# Substitutions in a nanobody against a putative transcriptional regulator

The surface covered by this nanobody combined exposed β-strands with the lysine-rich start of a helix. It belongs to a putative transcriptional regulator from Candidatus Nitrososphaera evergladensis, possibly just one domain of that protein. All structures were computed, and every outcome came from scoring those models rather than from measurement.

Target sequence: MSKKGFYEILKYIDSRGPLHYNDILRHAQGTKVVDSRGQVNIIVNGLTSLGLLDRAVSLDKPVRTSYSISKKGKLVLEFLMRLEKEA

Starting nanobody: QVQLQESGGGLVQAGESLRLSCAASGGTISDYNMGWFRQAPGKEREFVASINWNGVTYYAMDFVKGRFTISRDNSKNTLYLQMNSLKPEDTAVYYCAASDSTTWINIAGGYKYWGQGTQVTVSS

Predicted structure:
């Protein structure tokens, strides 16, 4: 699993969220931040299980899950962005 | 831990408006995902509206969108629900809810802290 993919997907959700899974997938594949399609699912599930993303049931048809950055996720992202800047 | 107290309920006629308030203490509301839920007698508690820590709002699609507005005033540490064009089917106990760790913004199970509720009764 790419450490860059984890960071880049979290950053994308922060900048464009709330997003549906397919929006995240399309971005990750188009920008080549992941090595395979399966990695997006692993990263999104991992971010969610760590409490870095909040979820909502989409109220539009069809019913889908939307993802947004949680408060914990924002704090983690800000820390990572600070480390990147200082590198 | 945050404590929540709703107010502003009452008896109104169909077509009138009410604003519910949820005063928070023991925590700062902008640190929480917050929501309004309602429960009519004999029915399950249902989602009305929510506002996440970052200010993004969500509404129940079929019966409240366009009539109800969730908002917050961080300086007063208070959550609001503006309810316009009220209908008899809006009659329920309305609950304020908050969570600092929710993974589901628009589902009751995503909320840890609850107020005691305020009754809204809409007569025709």
């Amino acid at each position: 699993m790419s450490k860059k993919g984890f960071y880049e997907i979290l950053k994308y959700i922060d900048s464009r969220g709330p997003l549906h899974y397919n929006d995240i997938l399309r971005h990750a594949q188009g920008t080549k931040v992941v090595d395979s399609r399966g990695q997006v699912n692993i990263i999104v599930n991992g971010l969610t299980s760590l409490g870095l993303l909040d979820r909502a049931v989409s109220l539009d048809k069809p019913v889908r899950t939307s993802y947004s950055i949680s408060k914990k996720g924002k704090l983690v992202l800000e820390f990572l962005m600070r480390l990147e800047k200082e590198a | 831990q945050v404590q929540l107290q709703e107010s502003g309920g009452g008896l109104v006629q169909a077509g009138e408006s009410l604003r519910l308030s949820c005063a928070a203490s023991g925590g700062t509301i902008s640190d929480y995902n917050m929501g309004w839920f309602r429960q009519a007698p004999g029915k399950e508690r249902e989602f009305v509206a929510s506002i996440n820590w970052n200010g993004v709002t969500y509404y129940a699609m079929d019966f409240v969108k366009g009539r109800f507005t969730i908002s917050r005033d961080n300086s007063k540490n208070t959550l609001y629900l503006q309810m316009n064009s009220l209908k008899p089917e809006d009659t329920a106990v309305y609950y304020c809810a908050a969570s600092d760790s929710t993974t589901w913004i628009n589902i009751a199970g995503g909320y840890k802290y609850w107020g005691q509720g305020t009754q809204v009764t809409v007569s025709s």

Numbering is sequential along each chain, and all substitutions were in the binder. Its CDR3 lay along the target's Asp54 to Val57 strand, with Thr103 and Ile105 hydrogen-bonding backbone to backbone with Arg55. In CDR1, Asp31 formed a salt bridge with target Lys71, and Trp53 of CDR2 rested against the same helix. Each round was compared with the working design, the best up to that point.

## Round 1: Asn33Val + Ile105Gly

Asn33Val + Ile105Gly decreased predicted affinity sharply. Asn33 had hydrogen-bonded to target Asp54, and Ile105 had packed against it. Valine has no side-chain donor and glycine no side chain, so either could explain why no reliable complex emerged.

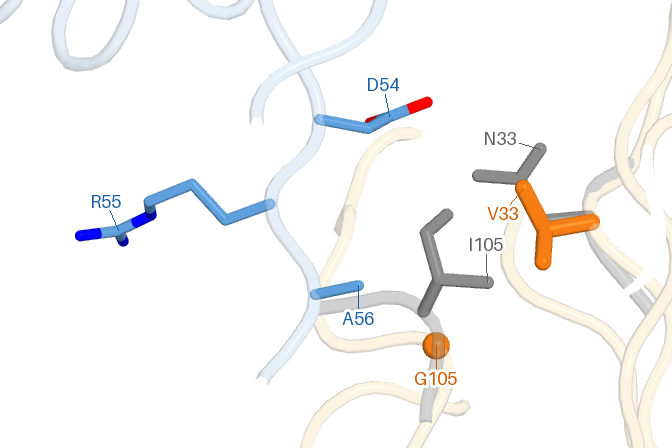
Ile105Gly and Asn33Val overlaid on the earlier pose by target Asp54, Arg55 and Ala56, with old side chains gray, new ones orange and target residues blue. Here and below, any dashes link polar atoms that lie close in one sampled model; the description keeps to bonds found in a majority of the models.

## Round 2: Asp31Trp + Ile105Glu + Asn106Met

With Asp31Trp + Ile105Glu + Asn106Met, predicted affinity fell steeply. The pose became uncertain, but likely costs included losing the charge paired with target Lys71 and placing an acid beside target Asp54. Methionine also lacks the amide of Asn106, which had hydrogen-bonded to the target's Val57 backbone.

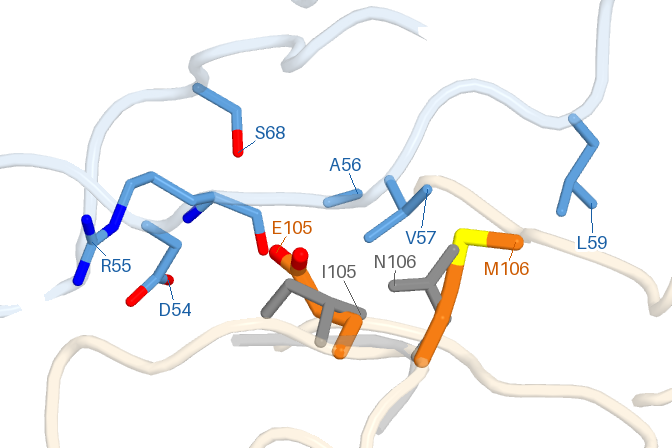
Asn106Met and Ile105Glu overlaid near target Asp54 to Val57.

## Round 3: Tyr59Phe + Thr103Tyr

Tyr59Phe + Thr103Tyr lowered predicted affinity. Either ring at 59 only grazed target Leu59. Tyr103 lost threonine's backbone bond to target Arg55, which probably outweighed new packing between binder Ile105 and target Ala56.

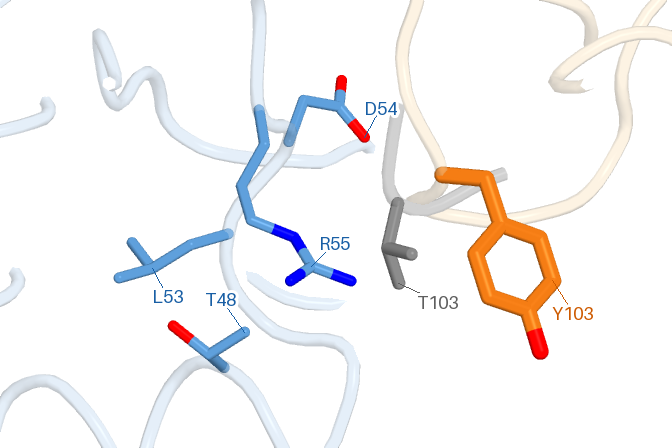
Thr103Tyr beside target Leu53, Asp54 and Arg55.

## Round 4: Asp31Val + Asn33Val

A large decrease in predicted affinity followed Asp31Val + Asn33Val. Valines could supply neither the salt bridge to target Lys71 nor the hydrogen bond to target Asp54, and the binder found no convincing placement.

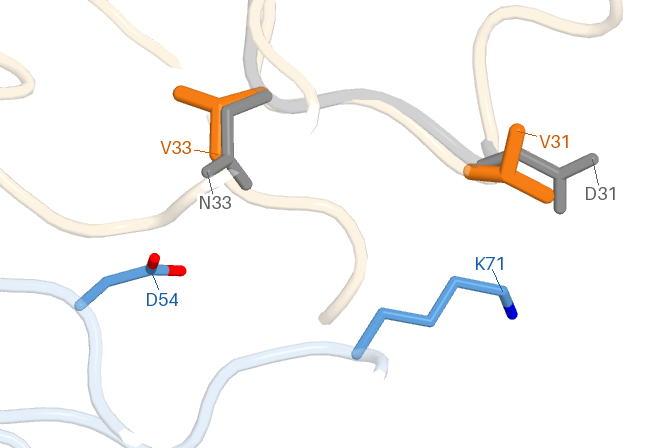
Asp31Val and Asn33Val overlaid near target Asp54 and Lys71.

## Round 5: Asp31Tyr + Val56Thr + Asn106Val

Asp31Tyr + Val56Thr + Asn106Val cut predicted affinity heavily. The set removed the charge facing target Lys71 and the amide near target Val57, and made the contact with target Pro18 more polar. Without a dependable model, these effects could not be separated.

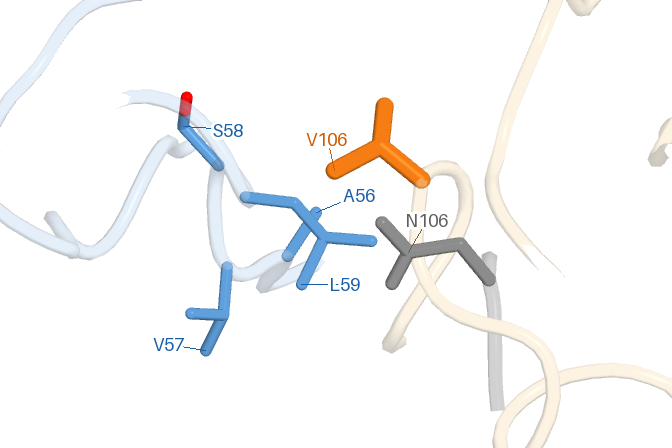
Asn106Val beside target Ala56 to Leu59.

## Round 6: Asp31Ala + Thr102His

Predicted affinity dropped far under Asp31Ala + Thr102His, and the pose was unresolved. Alanine could not pair with target Lys71. Thr102 had only brushed target Asp54, but a histidine ring may have crowded that spot.

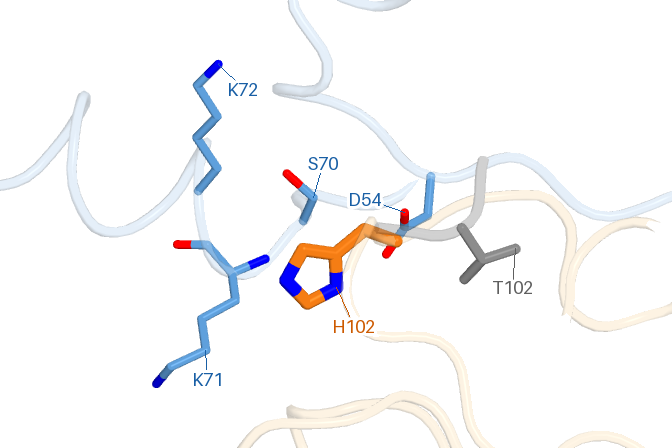
Thr102His overlaid near target Asp54, Ser70 and Lys71.

## Round 7: Trp53Arg + Tyr58Glu + Thr102Asn

Trp53Arg + Tyr58Glu + Thr102Asn brought a steep decrease in predicted affinity, with no trustworthy complex. Trp53 had packed against target Ile69, Ser70, Lys71 and Lys74, so arginine probably met repelling charges. Glutamate removed the ring lying on target Ala56, while asparagine's part was unclear.

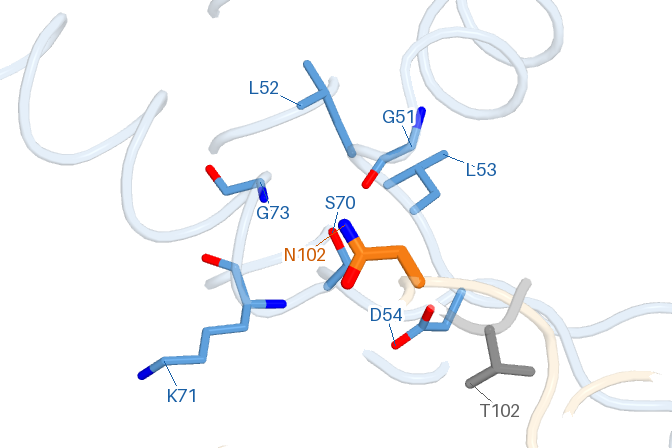
Thr102Asn overlaid near target Leu53, Asp54 and Ser70.

## Round 8: Asp31Glu + Trp53Phe

Asp31Glu + Trp53Phe greatly decreased predicted affinity. Although both changes were conservative, the pose became unreliable. Glutamate's extra length may have misaligned the salt bridge to target Lys71, and phenylalanine lacks the indole NH that could bond to the target's Ile69 backbone.

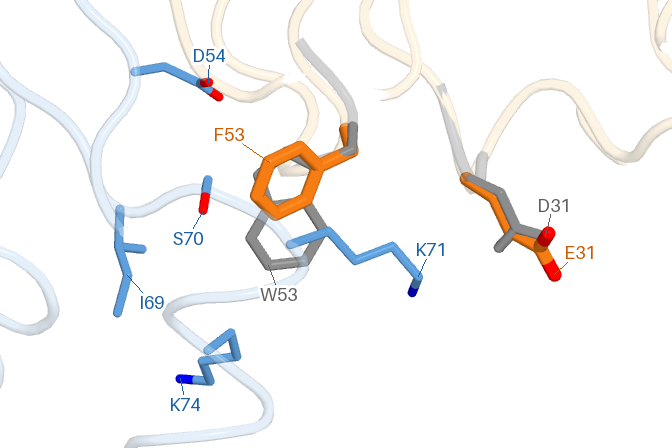
Trp53Phe and Asp31Glu overlaid near target Ile69, Lys71 and Lys74.

## Round 9: Thr103Glu + Asn106Leu

After Thr103Glu + Asn106Leu, predicted affinity was much lower and the binding mode uncertain. Glutamate may have been repelled by target Asp54. Leucine resembles asparagine in size but offers no side-chain hydrogen bond to target Val57.

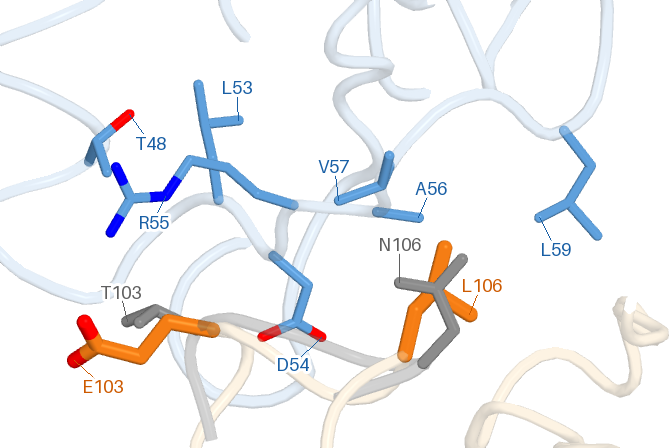
Asn106Leu and Thr103Glu overlaid along target Asp54 to Val57.

## Round 10: Trp53Arg + Ile105Val

Trp53Arg + Ile105Val also decreased predicted affinity sharply, leaving no credible pose. Valine trimmed just one carbon from the side chain on target Asp54. Replacing the indole among the target's lysines with a positive charge seemed the likelier cause.

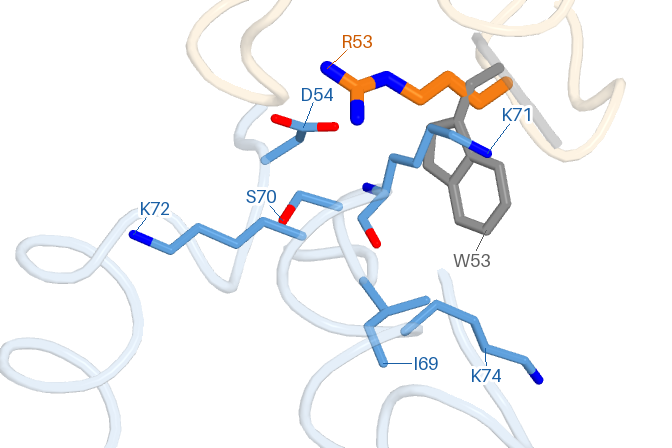
Trp53Arg overlaid near target Ile69, Lys71 and Lys74.

## Round 11: Ser101Thr + Thr102Gly + Thr103Lys

Ser101Thr + Thr102Gly + Thr103Lys increased predicted affinity. Ser101 had made no steady contact, whereas Thr101 packed on target Lys71. Gly102 and Lys103 both hydrogen-bonded to target Asp54 through their backbones, and Lys103 kept the pairing with target Arg55. Elsewhere, binder Ile105 gained packing on target Ala56, and binder Val56 left target Pro18.

Glycine's flexibility may have let the loop turn its backbone NH groups toward the carboxylate, though no substitution was tested alone. All three entered the working design.

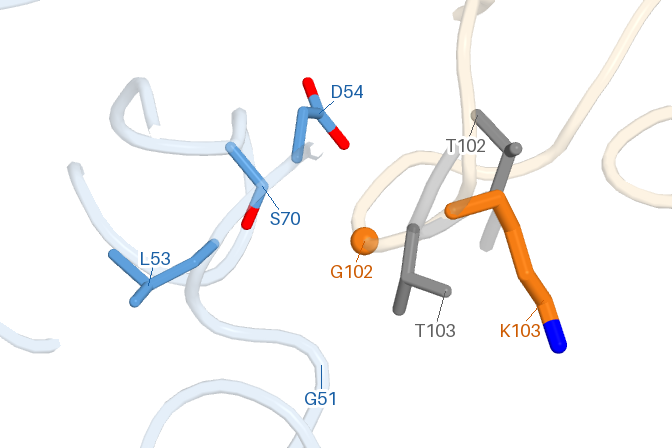
Thr102Gly and Thr103Lys near target Asp54 and Ser70, with the old binder overlaid on the new pose.

## Round 12: Ile105Val + Lys112Asp

Predicted affinity rose with Ile105Val + Lys112Asp, and both were kept. Valine, β-branched like isoleucine, preserved the packing on target Asp54 and Ala56 and the backbone bond to target Arg55. Neither residue at 112 touched the target steadily, so the contacts did not explain the gain. Valine's fit here supported suspecting Trp53Arg in round 10.

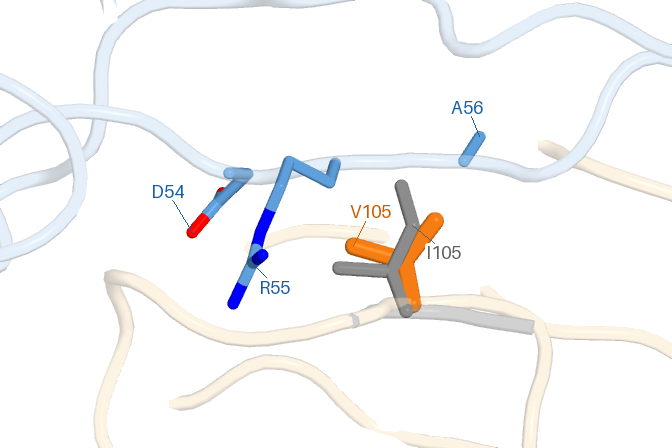
Ile105Val beside target Asp54, Arg55 and Ala56.

## Round 13: Gly102Asp + Asn106Asp

Gly102Asp + Asn106Asp sent predicted affinity far down, and no clear pose remained. Asp102 put an acid where glycine's backbone had bonded to target Asp54. Asp106 lost the amide donor that had probably engaged the target's Val57 backbone.

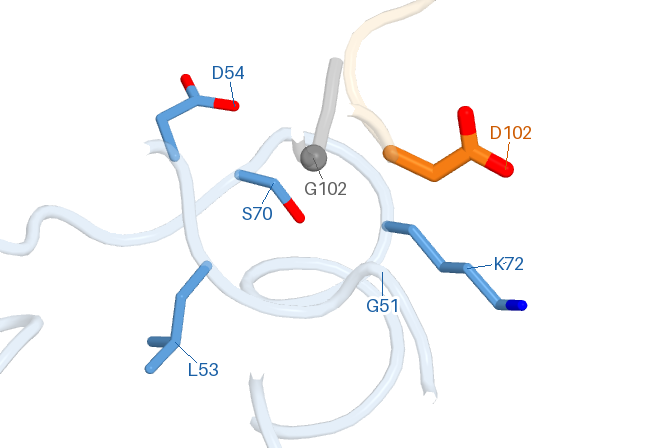
Gly102Asp overlaid near target Asp54, Ser70 and Lys72.

## Round 14: Tyr59Phe + Gly110Ala

Tyr59Phe + Gly110Ala raised predicted affinity and joined the working design. Phe59 gave up a faint touch on target Leu59, and position 110 made no steady contact before or after. Binder Asn52 gained a hydrogen bond to target Asp54, while binder Asn106 lost its packing on target Val57. The benefit was presumably indirect, perhaps through a stiffer CDR3. It also pointed to Thr103Tyr as the likelier liability in round 3.

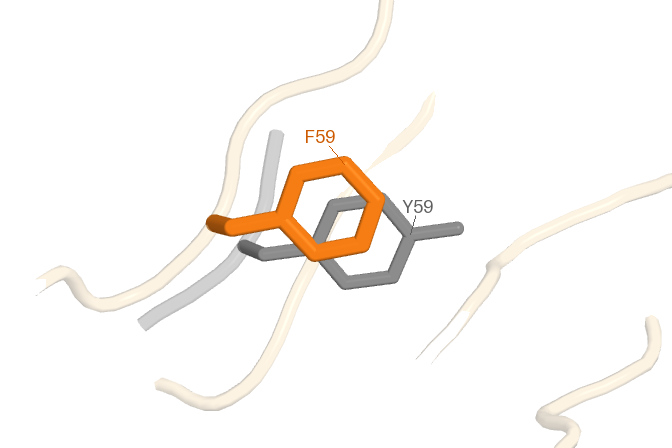
Tyr59Phe, with no target residue close enough to be drawn.

## Round 15: Asn52Asp + Trp53Tyr + Gly102Lys

Asn52Asp + Trp53Tyr + Gly102Lys produced a large decrease in predicted affinity and a doubtful pose. Asp52 turned a donor to target Asp54 into a like charge. Tyrosine may not have reproduced the indole's bond to target Ile69, and lysine added bulk where glycine had approached Asp54.

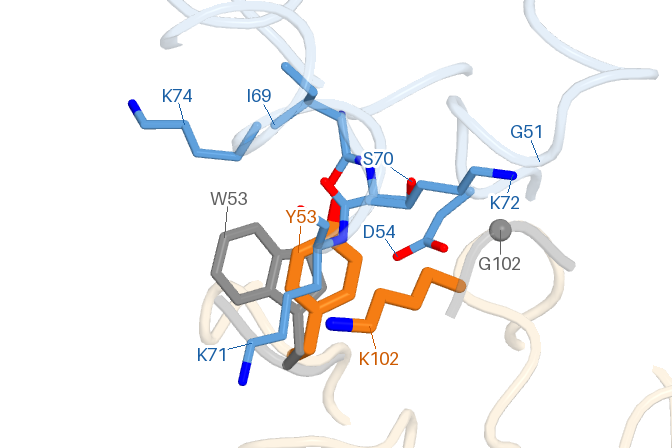
Trp53Tyr and Gly102Lys overlaid near target Asp54, Ile69 and Lys71.

## Round 16: Tyr58Ala + Gly102Ser

Under Tyr58Ala + Gly102Ser, predicted affinity decreased steeply and the complex could not be modelled reliably. Tyr58 had packed on target Ala56 and by now also hydrogen-bonded to target Ser68, a reach alanine lacks. Even serine may have hindered the backbone approach of position 102 to target Asp54.

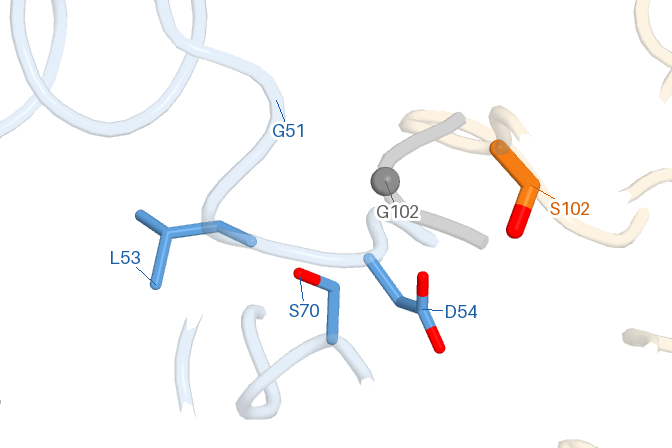
Gly102Ser overlaid near target Leu53, Asp54 and Ser70.

## The resulting design

The best design came from round 14 and carried Tyr59Phe + Ser101Thr + Thr102Gly + Thr103Lys + Ile105Val + Gly110Ala + Lys112Asp. Its interface was confidently modelled, and its predicted affinity was far above that of the start.

Final nanobody: QVQLQESGGGLVQAGESLRLSCAASGGTISDYNMGWFRQAPGKEREFVASINWNGVTYFAMDFVKGRFTISRDNSKNTLYLQMNSLKPEDTAVYYCAASDTGKWVNIAGAYDYWGQGTQVTVSS

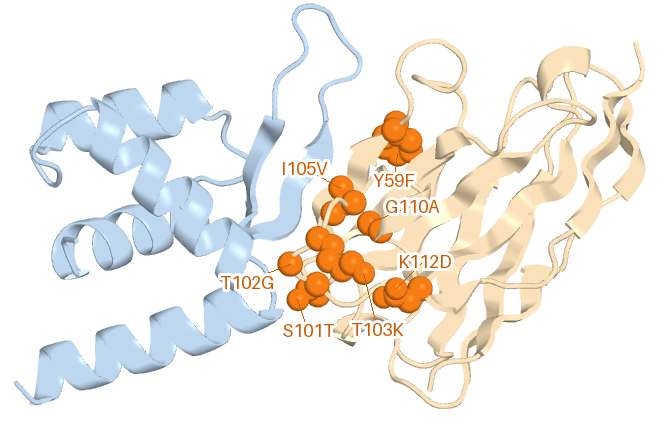
The whole final complex, with the target pale blue, the binder pale orange and side chains that differ from the start as orange spheres.

## What this target wants from a binder

The predictions favored a CDR3 paired with the target's exposed strand, with binder positions 103 and 105 bonded to the Arg55 backbone. Lysine suited 103, and a β-branched hydrophobic residue suited 105. Binder Trp104 and Ile107, never varied, covered target Val57, while Asn106 hydrogen-bonded to its backbone.

Target Asp54 was best served by hydrogen-bond donors: binder Asn33, Asn52 and the backbone of Gly102. At the target's helix, the models favored binder Asp31 for the Lys71 salt bridge, Thr101 for packing, and Trp53 for both packing and the bond to Ile69. Binder Tyr58 linked target Ala56 and Ser68.

The predictions disfavored acids near target Asp54, arginine among the target's lysines, a side chain in place of binder Gly102, and a bulky ring at 103. Every variant replacing binder Asp31, Asn33, Trp53, Tyr58 or Asn106 had much lower predicted affinity, even with conservative swaps. Because substitutions always came in groups, these preferences remain inferences.